Researcher: The target is the IrrE N-terminal-like domain-containing protein from Anaerotruncus colihominis.

Target sequence: MNKALSLYRELHEAGVSCFSWTLGSEKAATIELKGAYALFVDFDNITSAAEEAAVIAHEYGHIATGTTHRVCSPYDLVERHEHRANKWAIEKLLPRDELYALYADGLTQPWEIAEHAALPEDFVRRAMAYYHDQDAARL

Starting nanobody, numbered sequentially along the chain: QVQLVESGGGLVQPGGSLRLSCAASRSISSFYEVGWYRQAPGKERESVASHYSKFDIDYADSVKGRFTISRDNAKNTVYLQMNSLKPEDTAVYYCTTFSLSTFEYSWGQGTQVTVSS

Modeller: All structures and outcomes here are computed by comparing predicted interfaces, and none is measured.

Researcher: Is Y32F/D58N/F103Y predicted to be harmful or helpful to the complex?

Modeller: Harmful. In the starting binder, Tyr32 of CDR1 packs against the target's Leu5, Tyr8, Phe43 and Glu52, and hydrogen-bonds to Glu52. Phenylalanine lacks the hydroxyl for that bond. The binder's Phe103, in CDR3, lies along the target's helix at Tyr8, Arg9 and His12, while its Asp58 has no steady partner. The mutant has no reliable pose, and the blame cannot be divided.

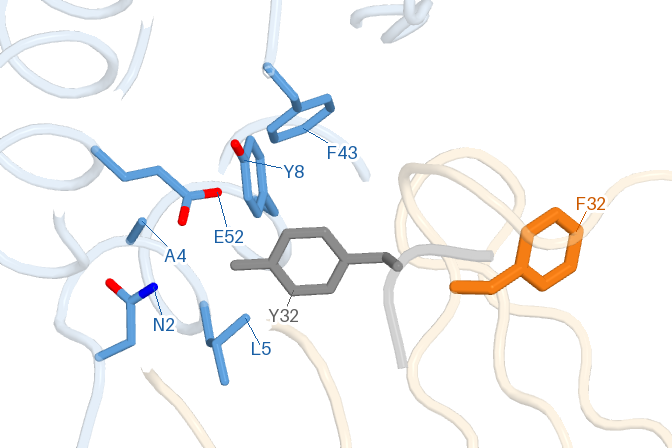
Y32F near target Leu5, Tyr8, Phe43 and Glu52, with the old side chain gray, the new one orange and target residues blue. The close-ups each come from a single predicted structure, whose polar contacts are dashed; the text follows the consensus of the predictions, so the two can differ.

Researcher: If we swap in S101L/T102L/F103L, does the modelled binder hold on any differently?

Modeller: Yes, it loses hold badly. These CDR3 substitutions replace Ser101, which rests on the target's Phe19, Thr102, which grazes its His12, and Phe103. The mutant cannot be placed with confidence. Losing a flat ring against the helix may matter, as may crowding from the leucines.

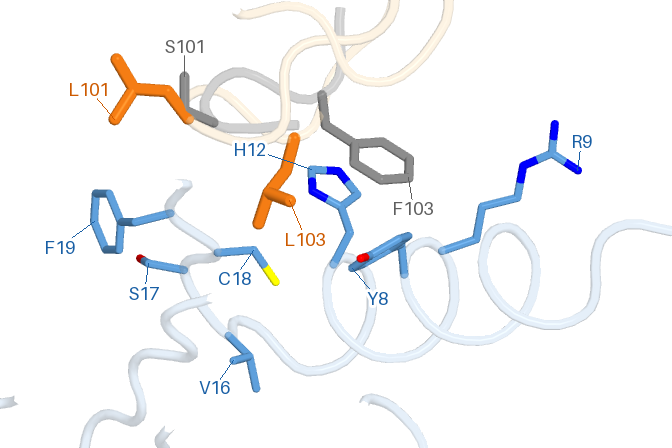
F103L and S101L near target Tyr8, Arg9, His12 and Phe19.

Researcher: Say whether Y32L/L100P hurts or helps predicted binding.

Modeller: It hurts greatly. The binder's Tyr32 and Leu100 both pack against the target's Tyr8 and Phe43. Leucine at 32 offers neither ring nor hydroxyl, and proline at 100 shortens the side chain and constrains CDR3. Either could explain why no convincing pose emerges.

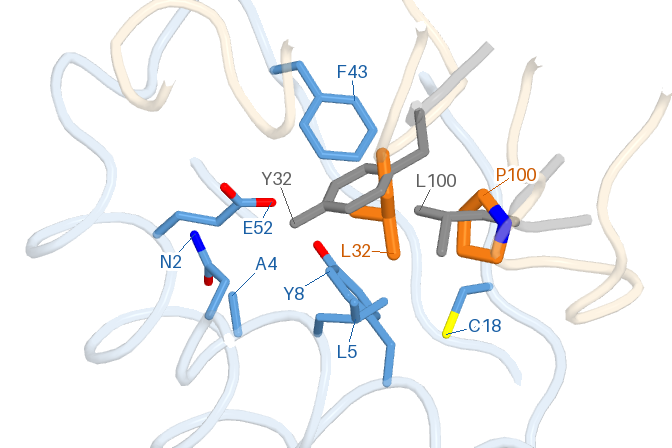
Y32L and L100P near target Leu5, Tyr8, Phe43 and Glu52.

Researcher: Is Y32W/L100P/T102K expected to harm or help?

Modeller: To harm, severely, and the pose is again uncertain. Tryptophan keeps binder position 32 aromatic, but is bulkier and places its hydrogen-bond donor differently. With Pro100 present again, and a lysine added near the target's His12, it cannot be judged separately.

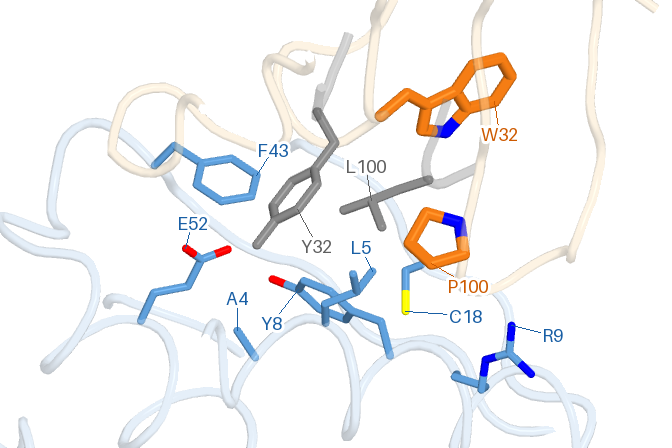
Y32W and L100P near target Leu5, Tyr8, Phe43 and Glu52.

Researcher: With Y32H alone, does the predicted hold change?

Modeller: Yes, it weakens, and no dependable pose remains. Histidine can donate a hydrogen bond, but it is shorter and more polar than tyrosine. It probably cannot both reach the target's Glu52 and cover Leu5, Tyr8 and Phe43.

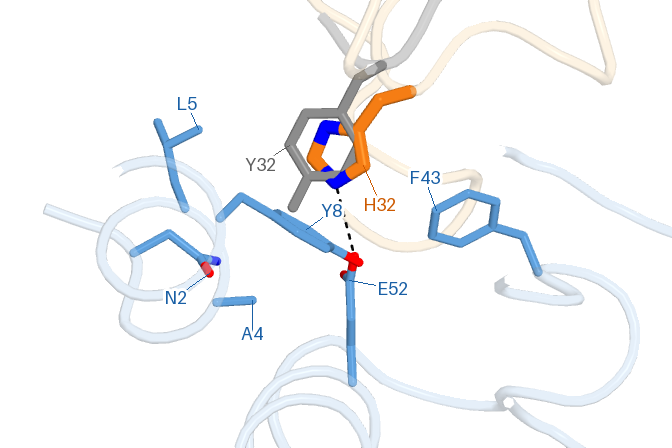
Y32H near target Leu5, Tyr8, Phe43 and Glu52.

Researcher: Say whether Y52F/S53K hurts or helps modelled binding.

Modeller: It helps, so this mutant becomes the running best. In CDR2, binder residue 52 loses its hydroxyl and trades the target's Leu5 for Asn2. Ser53 only brushed the target's Phe43 and Glu52, whereas Lys53 packs against Phe43, plausibly through its long hydrocarbon stem. The binder's Leu100 also gains the target's Cys18. Neither substitution can take the credit alone.

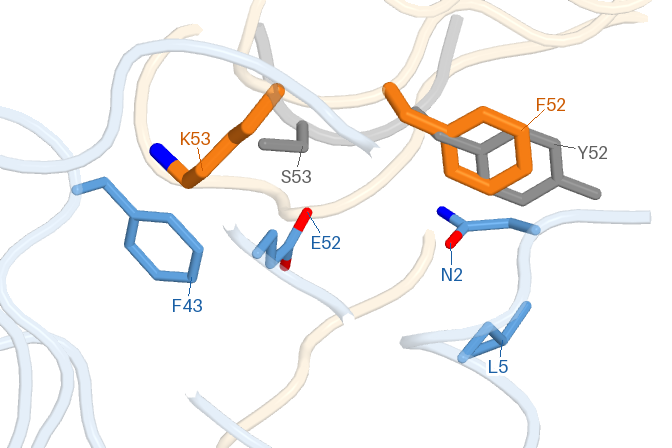
Y52F and S53K near target Asn2, Leu5, Phe43 and Glu52.

Researcher: On that running best, is Y32F by itself predicted to be harmful or helpful?

Modeller: Very harmful. The binder's Tyr32 now hydrogen-bonds to the target's Asn2 as well as Glu52. Removing only its hydroxyl leaves no trustworthy pose, which suggests that this polar group anchors the ring and that hydrophobic packing alone is insufficient.

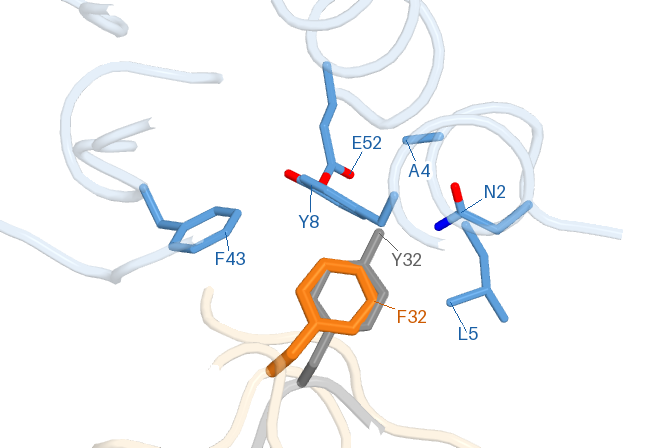
Y32F near target Asn2, Tyr8, Phe43 and Glu52.

Researcher: If we swap in S101P, does the modelled binder hold on any differently?

Modeller: Not really, and Ser101 stays. Proline rests on the target's Phe19 as serine does, so the hydroxyl seems dispensable here. Elsewhere, gains and losses appear to cancel. The binder's Phe55 gains the target's Ala49 and Glu52, and its Phe103 gains Leu5, while its Tyr32 leaves Leu5 and its Leu100 leaves Phe43.

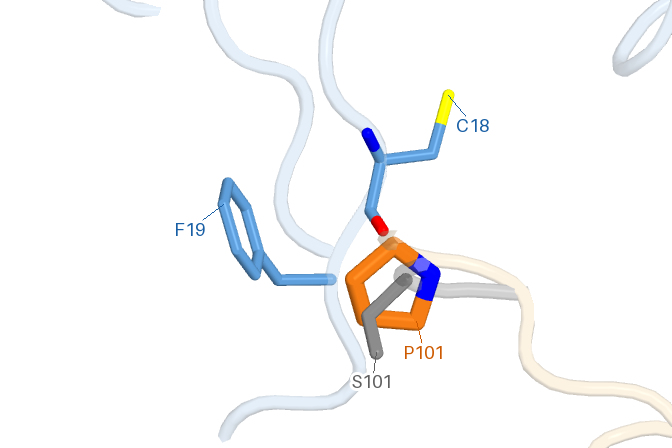
S101P near target Cys18 and Phe19.

Researcher: Say whether K53Y/S101D hurts or helps predicted binding.

Modeller: It hurts. The binder's Tyr53 still packs against the target's Phe43, but Asp101 gives up Phe19 and only skims Cys18. The binder's Leu100 also loses Cys18, although its Phe55 gains Ala49. A carboxylate may suit this nonpolar patch poorly, but losing the lysine could also contribute.

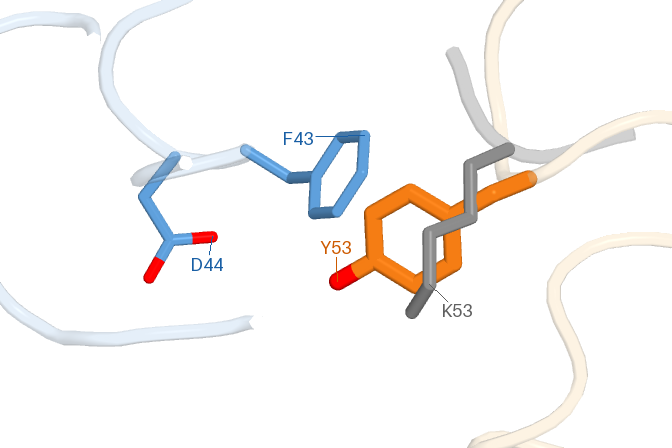
K53Y near target Phe43 and Asp44.

Researcher: Is D56M/F98Y harmful or helpful in the prediction?

Modeller: Harmful. In CDR2, Met56 keeps the aspartate's contact with the target's Ala49 and adds Asn2. In CDR3, Tyr98 stays on the target's Leu5, as phenylalanine did. The binder's Leu100 loses Cys18, and its Phe103 gains Cys18 but leaves Arg9. That rearrangement may be the cost, though the contacts give no clear answer.

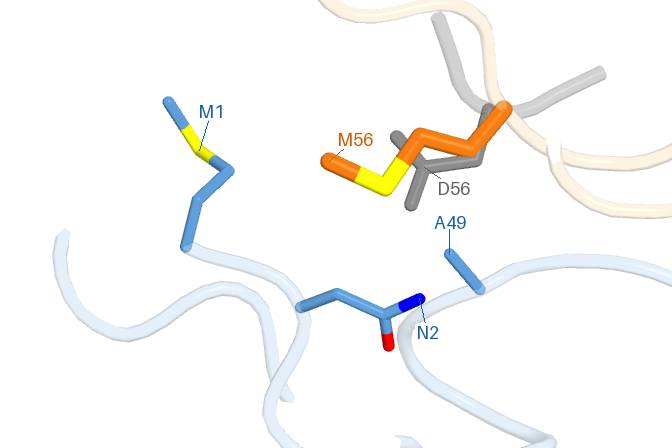
D56M near target Met1, Asn2 and Ala49.

Researcher: With F98Y/L100P, does the predicted hold change?

Modeller: Yes, it drops sharply, leaving no credible pose. Binder residue 98 gains a hydroxyl where it met the target's nonpolar Leu5, and proline replaces a leucine spanning the target's Tyr8, Cys18 and Phe43. Every Pro100 mutant so far fares very poorly, though always alongside other substitutions.

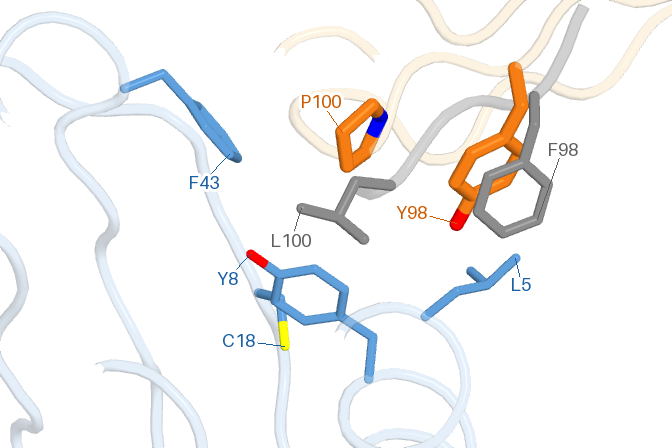
L100P and F98Y laid onto the earlier design's pose, near target Leu5, Tyr8, Cys18 and Phe43.

Researcher: Say whether F55N/S101W hurts or helps modelled binding.

Modeller: It hurts. The binder's Phe55 only grazes the target's Thr47 in the running best, and Asn55 makes no lasting contact. Trp101 packs against the target's Phe19, as serine already does, while the binder's Leu100 loses Cys18. The extra bulk seems to buy nothing, but either substitution could be responsible.

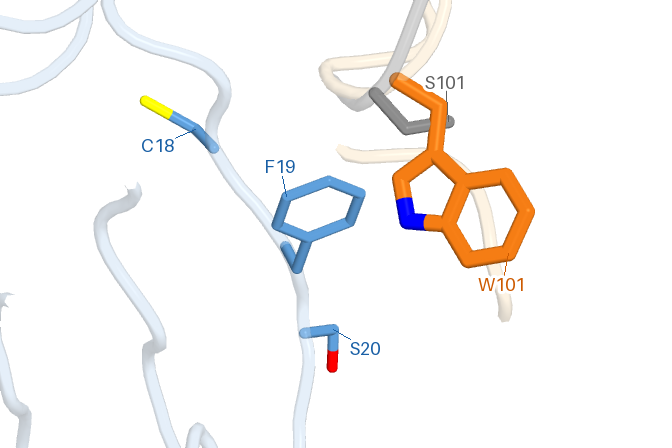
S101W near target Cys18, Phe19 and Ser20.

Researcher: Is Y32R/F52W/D58L expected to harm or help?

Modeller: To harm, greatly, with the binder's position left unresolved. Arginine could in principle pair with the target's Glu52, but it lacks Tyr32's ring. Trp52 adds bulk by the target's Asn2, and Leu58 replaces an aspartate that just reaches its Met1. Given the single substitutions at 32, losing tyrosine is the likeliest cause.

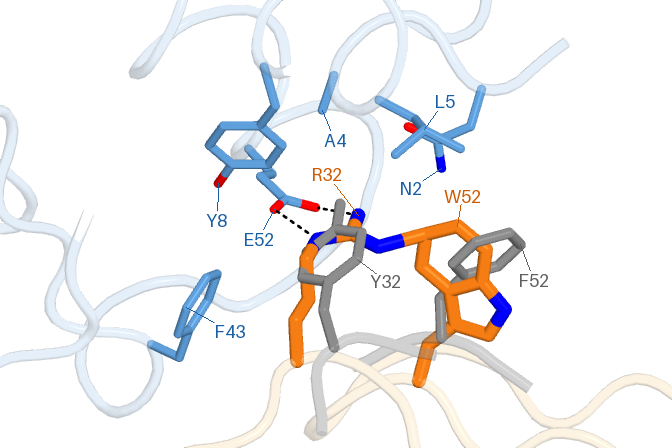
Y32R and F52W near target Asn2, Tyr8, Phe43 and Glu52.

Researcher: If we swap in K54D, does the modelled binder hold on any differently?

Modeller: Yes, it holds on better, and Asp54 joins the running best. The binder's Lys54 hydrogen-bonded to the backbone of the target's Phe43 and Ile46 and packed against Ile46, while aspartate has no steady partner. The binder's Leu100 also loses Cys18. However, its Phe55 gains the target's Ala49 and Glu52, so the shorter side chain may let CDR2 settle differently. The contacts alone do not fully explain the gain.

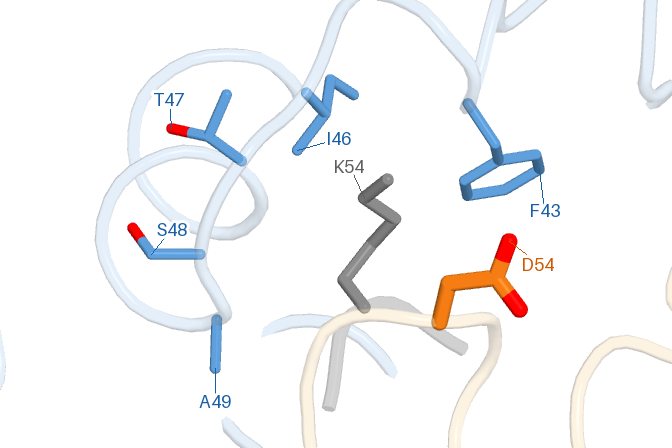
K54D near target Phe43, Ile46 and Ala49.

Researcher: Say whether D56I/F98Y hurts or helps predicted binding.

Modeller: It hurts badly, and no pose is reliable. Branched, hydrophobic isoleucine replaces the binder's Asp56 beside the target's Ala49, and Tyr98 again brings a hydroxyl toward its Leu5. Both are suspects, since neither appears alone.

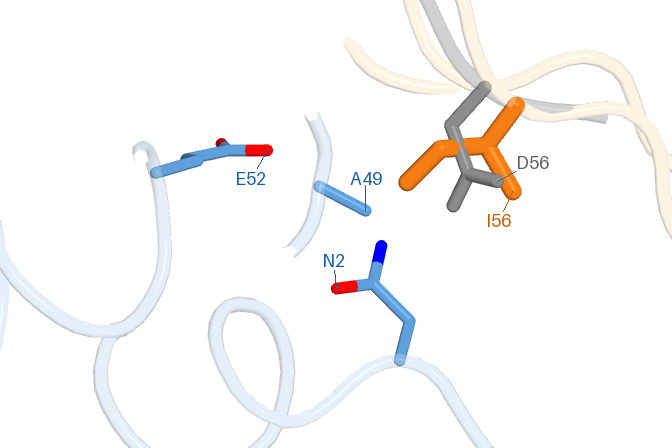
D56I near target Asn2, Ala49 and Glu52.

Researcher: Is F55Y/D56N/D58E predicted to be harmful or helpful?

Modeller: Helpful, and all three enter the running best. The binder's Tyr55 gives up the target's Phe43, keeps the packing from Ile46 to Ala49 and on Glu52, and adds a hydrogen bond to Glu52. Asn56 stays on Ala49 without a charge. Where Asp58 had no steady contact, the longer Glu58 packs against the target's Met1 and Asn2 and hydrogen-bonds to the Asn2 backbone. The binder's Leu100 regains Cys18. The new bonds plausibly help, but their shares are unknown.

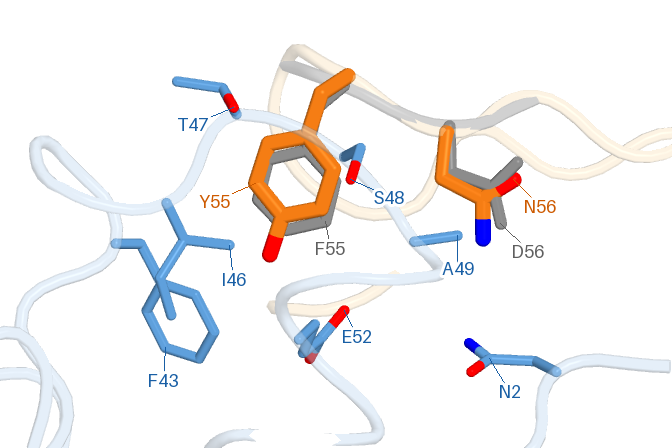
F55Y and D56N near target Ile46, Thr47, Ser48, Ala49 and Glu52.

Researcher: With S101T, does the predicted hold change?

Modeller: Not really, so serine is kept. The binder's Thr101 only brushes the target's Cys18 and Phe19, where serine packed against Phe19, and its Leu100 loses Cys18. These contacts apparently matter little.

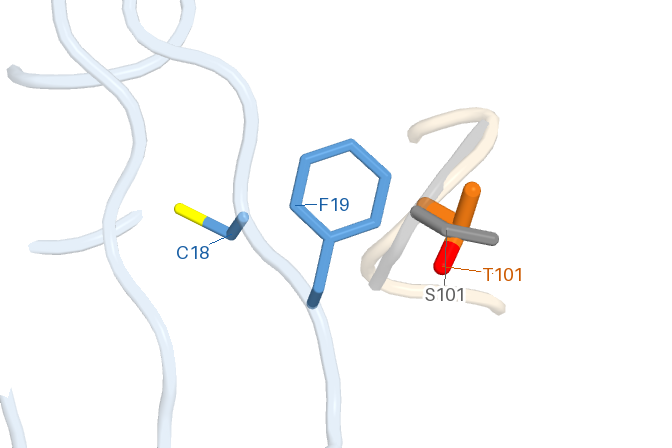
S101T near target Cys18 and Phe19.

Researcher: Which design is best overall?

Modeller: The one carrying Y52F/S53K/K54D/F55Y/D56N/D58E, all in CDR2. It has a confidently modelled interface and is predicted to bind far better than the start.

Final sequence: QVQLVESGGGLVQPGGSLRLSCAASRSISSFYEVGWYRQAPGKERESVASHFKDYNIEYADSVKGRFTISRDNAKNTVYLQMNSLKPEDTAVYYCTTFSLSTFEYSWGQGTQVTVSS

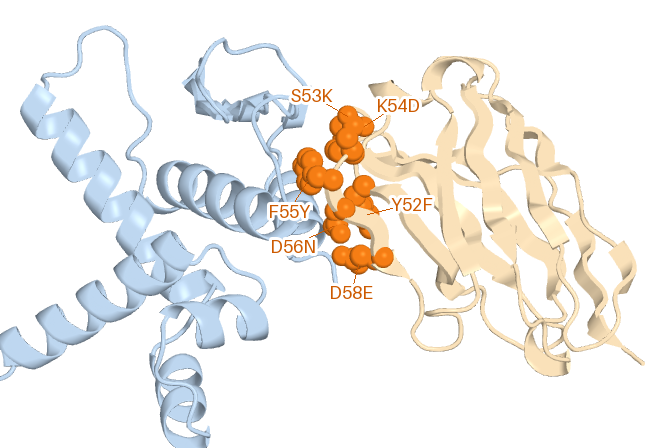
The whole final complex, with the target pale blue, the binder pale orange and side chains that differ from the start as orange spheres.

Researcher: What does this target want from a binder?

Modeller: Above all, the predictions favor tyrosine at binder position 32, with its ring against the target's Tyr8 and Phe43 and hydrogen bonds to Asn2 and Glu52. Even phenylalanine or histidine there is unfavorable.

In CDR3, they favor keeping hydrophobic side chains: Phe98 on the target's Leu5, Leu100 on Tyr8, Cys18 and Phe43, and Phe103 along Tyr8, Arg9 and His12. Binder position 101 accepts serine, proline or threonine about equally.

In CDR2, they favor aspartate over lysine at 54. As groups, they also favor Phe52 and Lys53, against the target's Asn2 and Phe43, and Tyr55, Asn56 and Glu58, which together cover its Ile46 to Ala49 stretch and hydrogen-bond to Glu52 and Asn2.

They disfavor mutants containing Pro100, Tyr98, methionine or isoleucine at 56, or a bulky or charged residue at 101, though that evidence comes only from combined substitutions.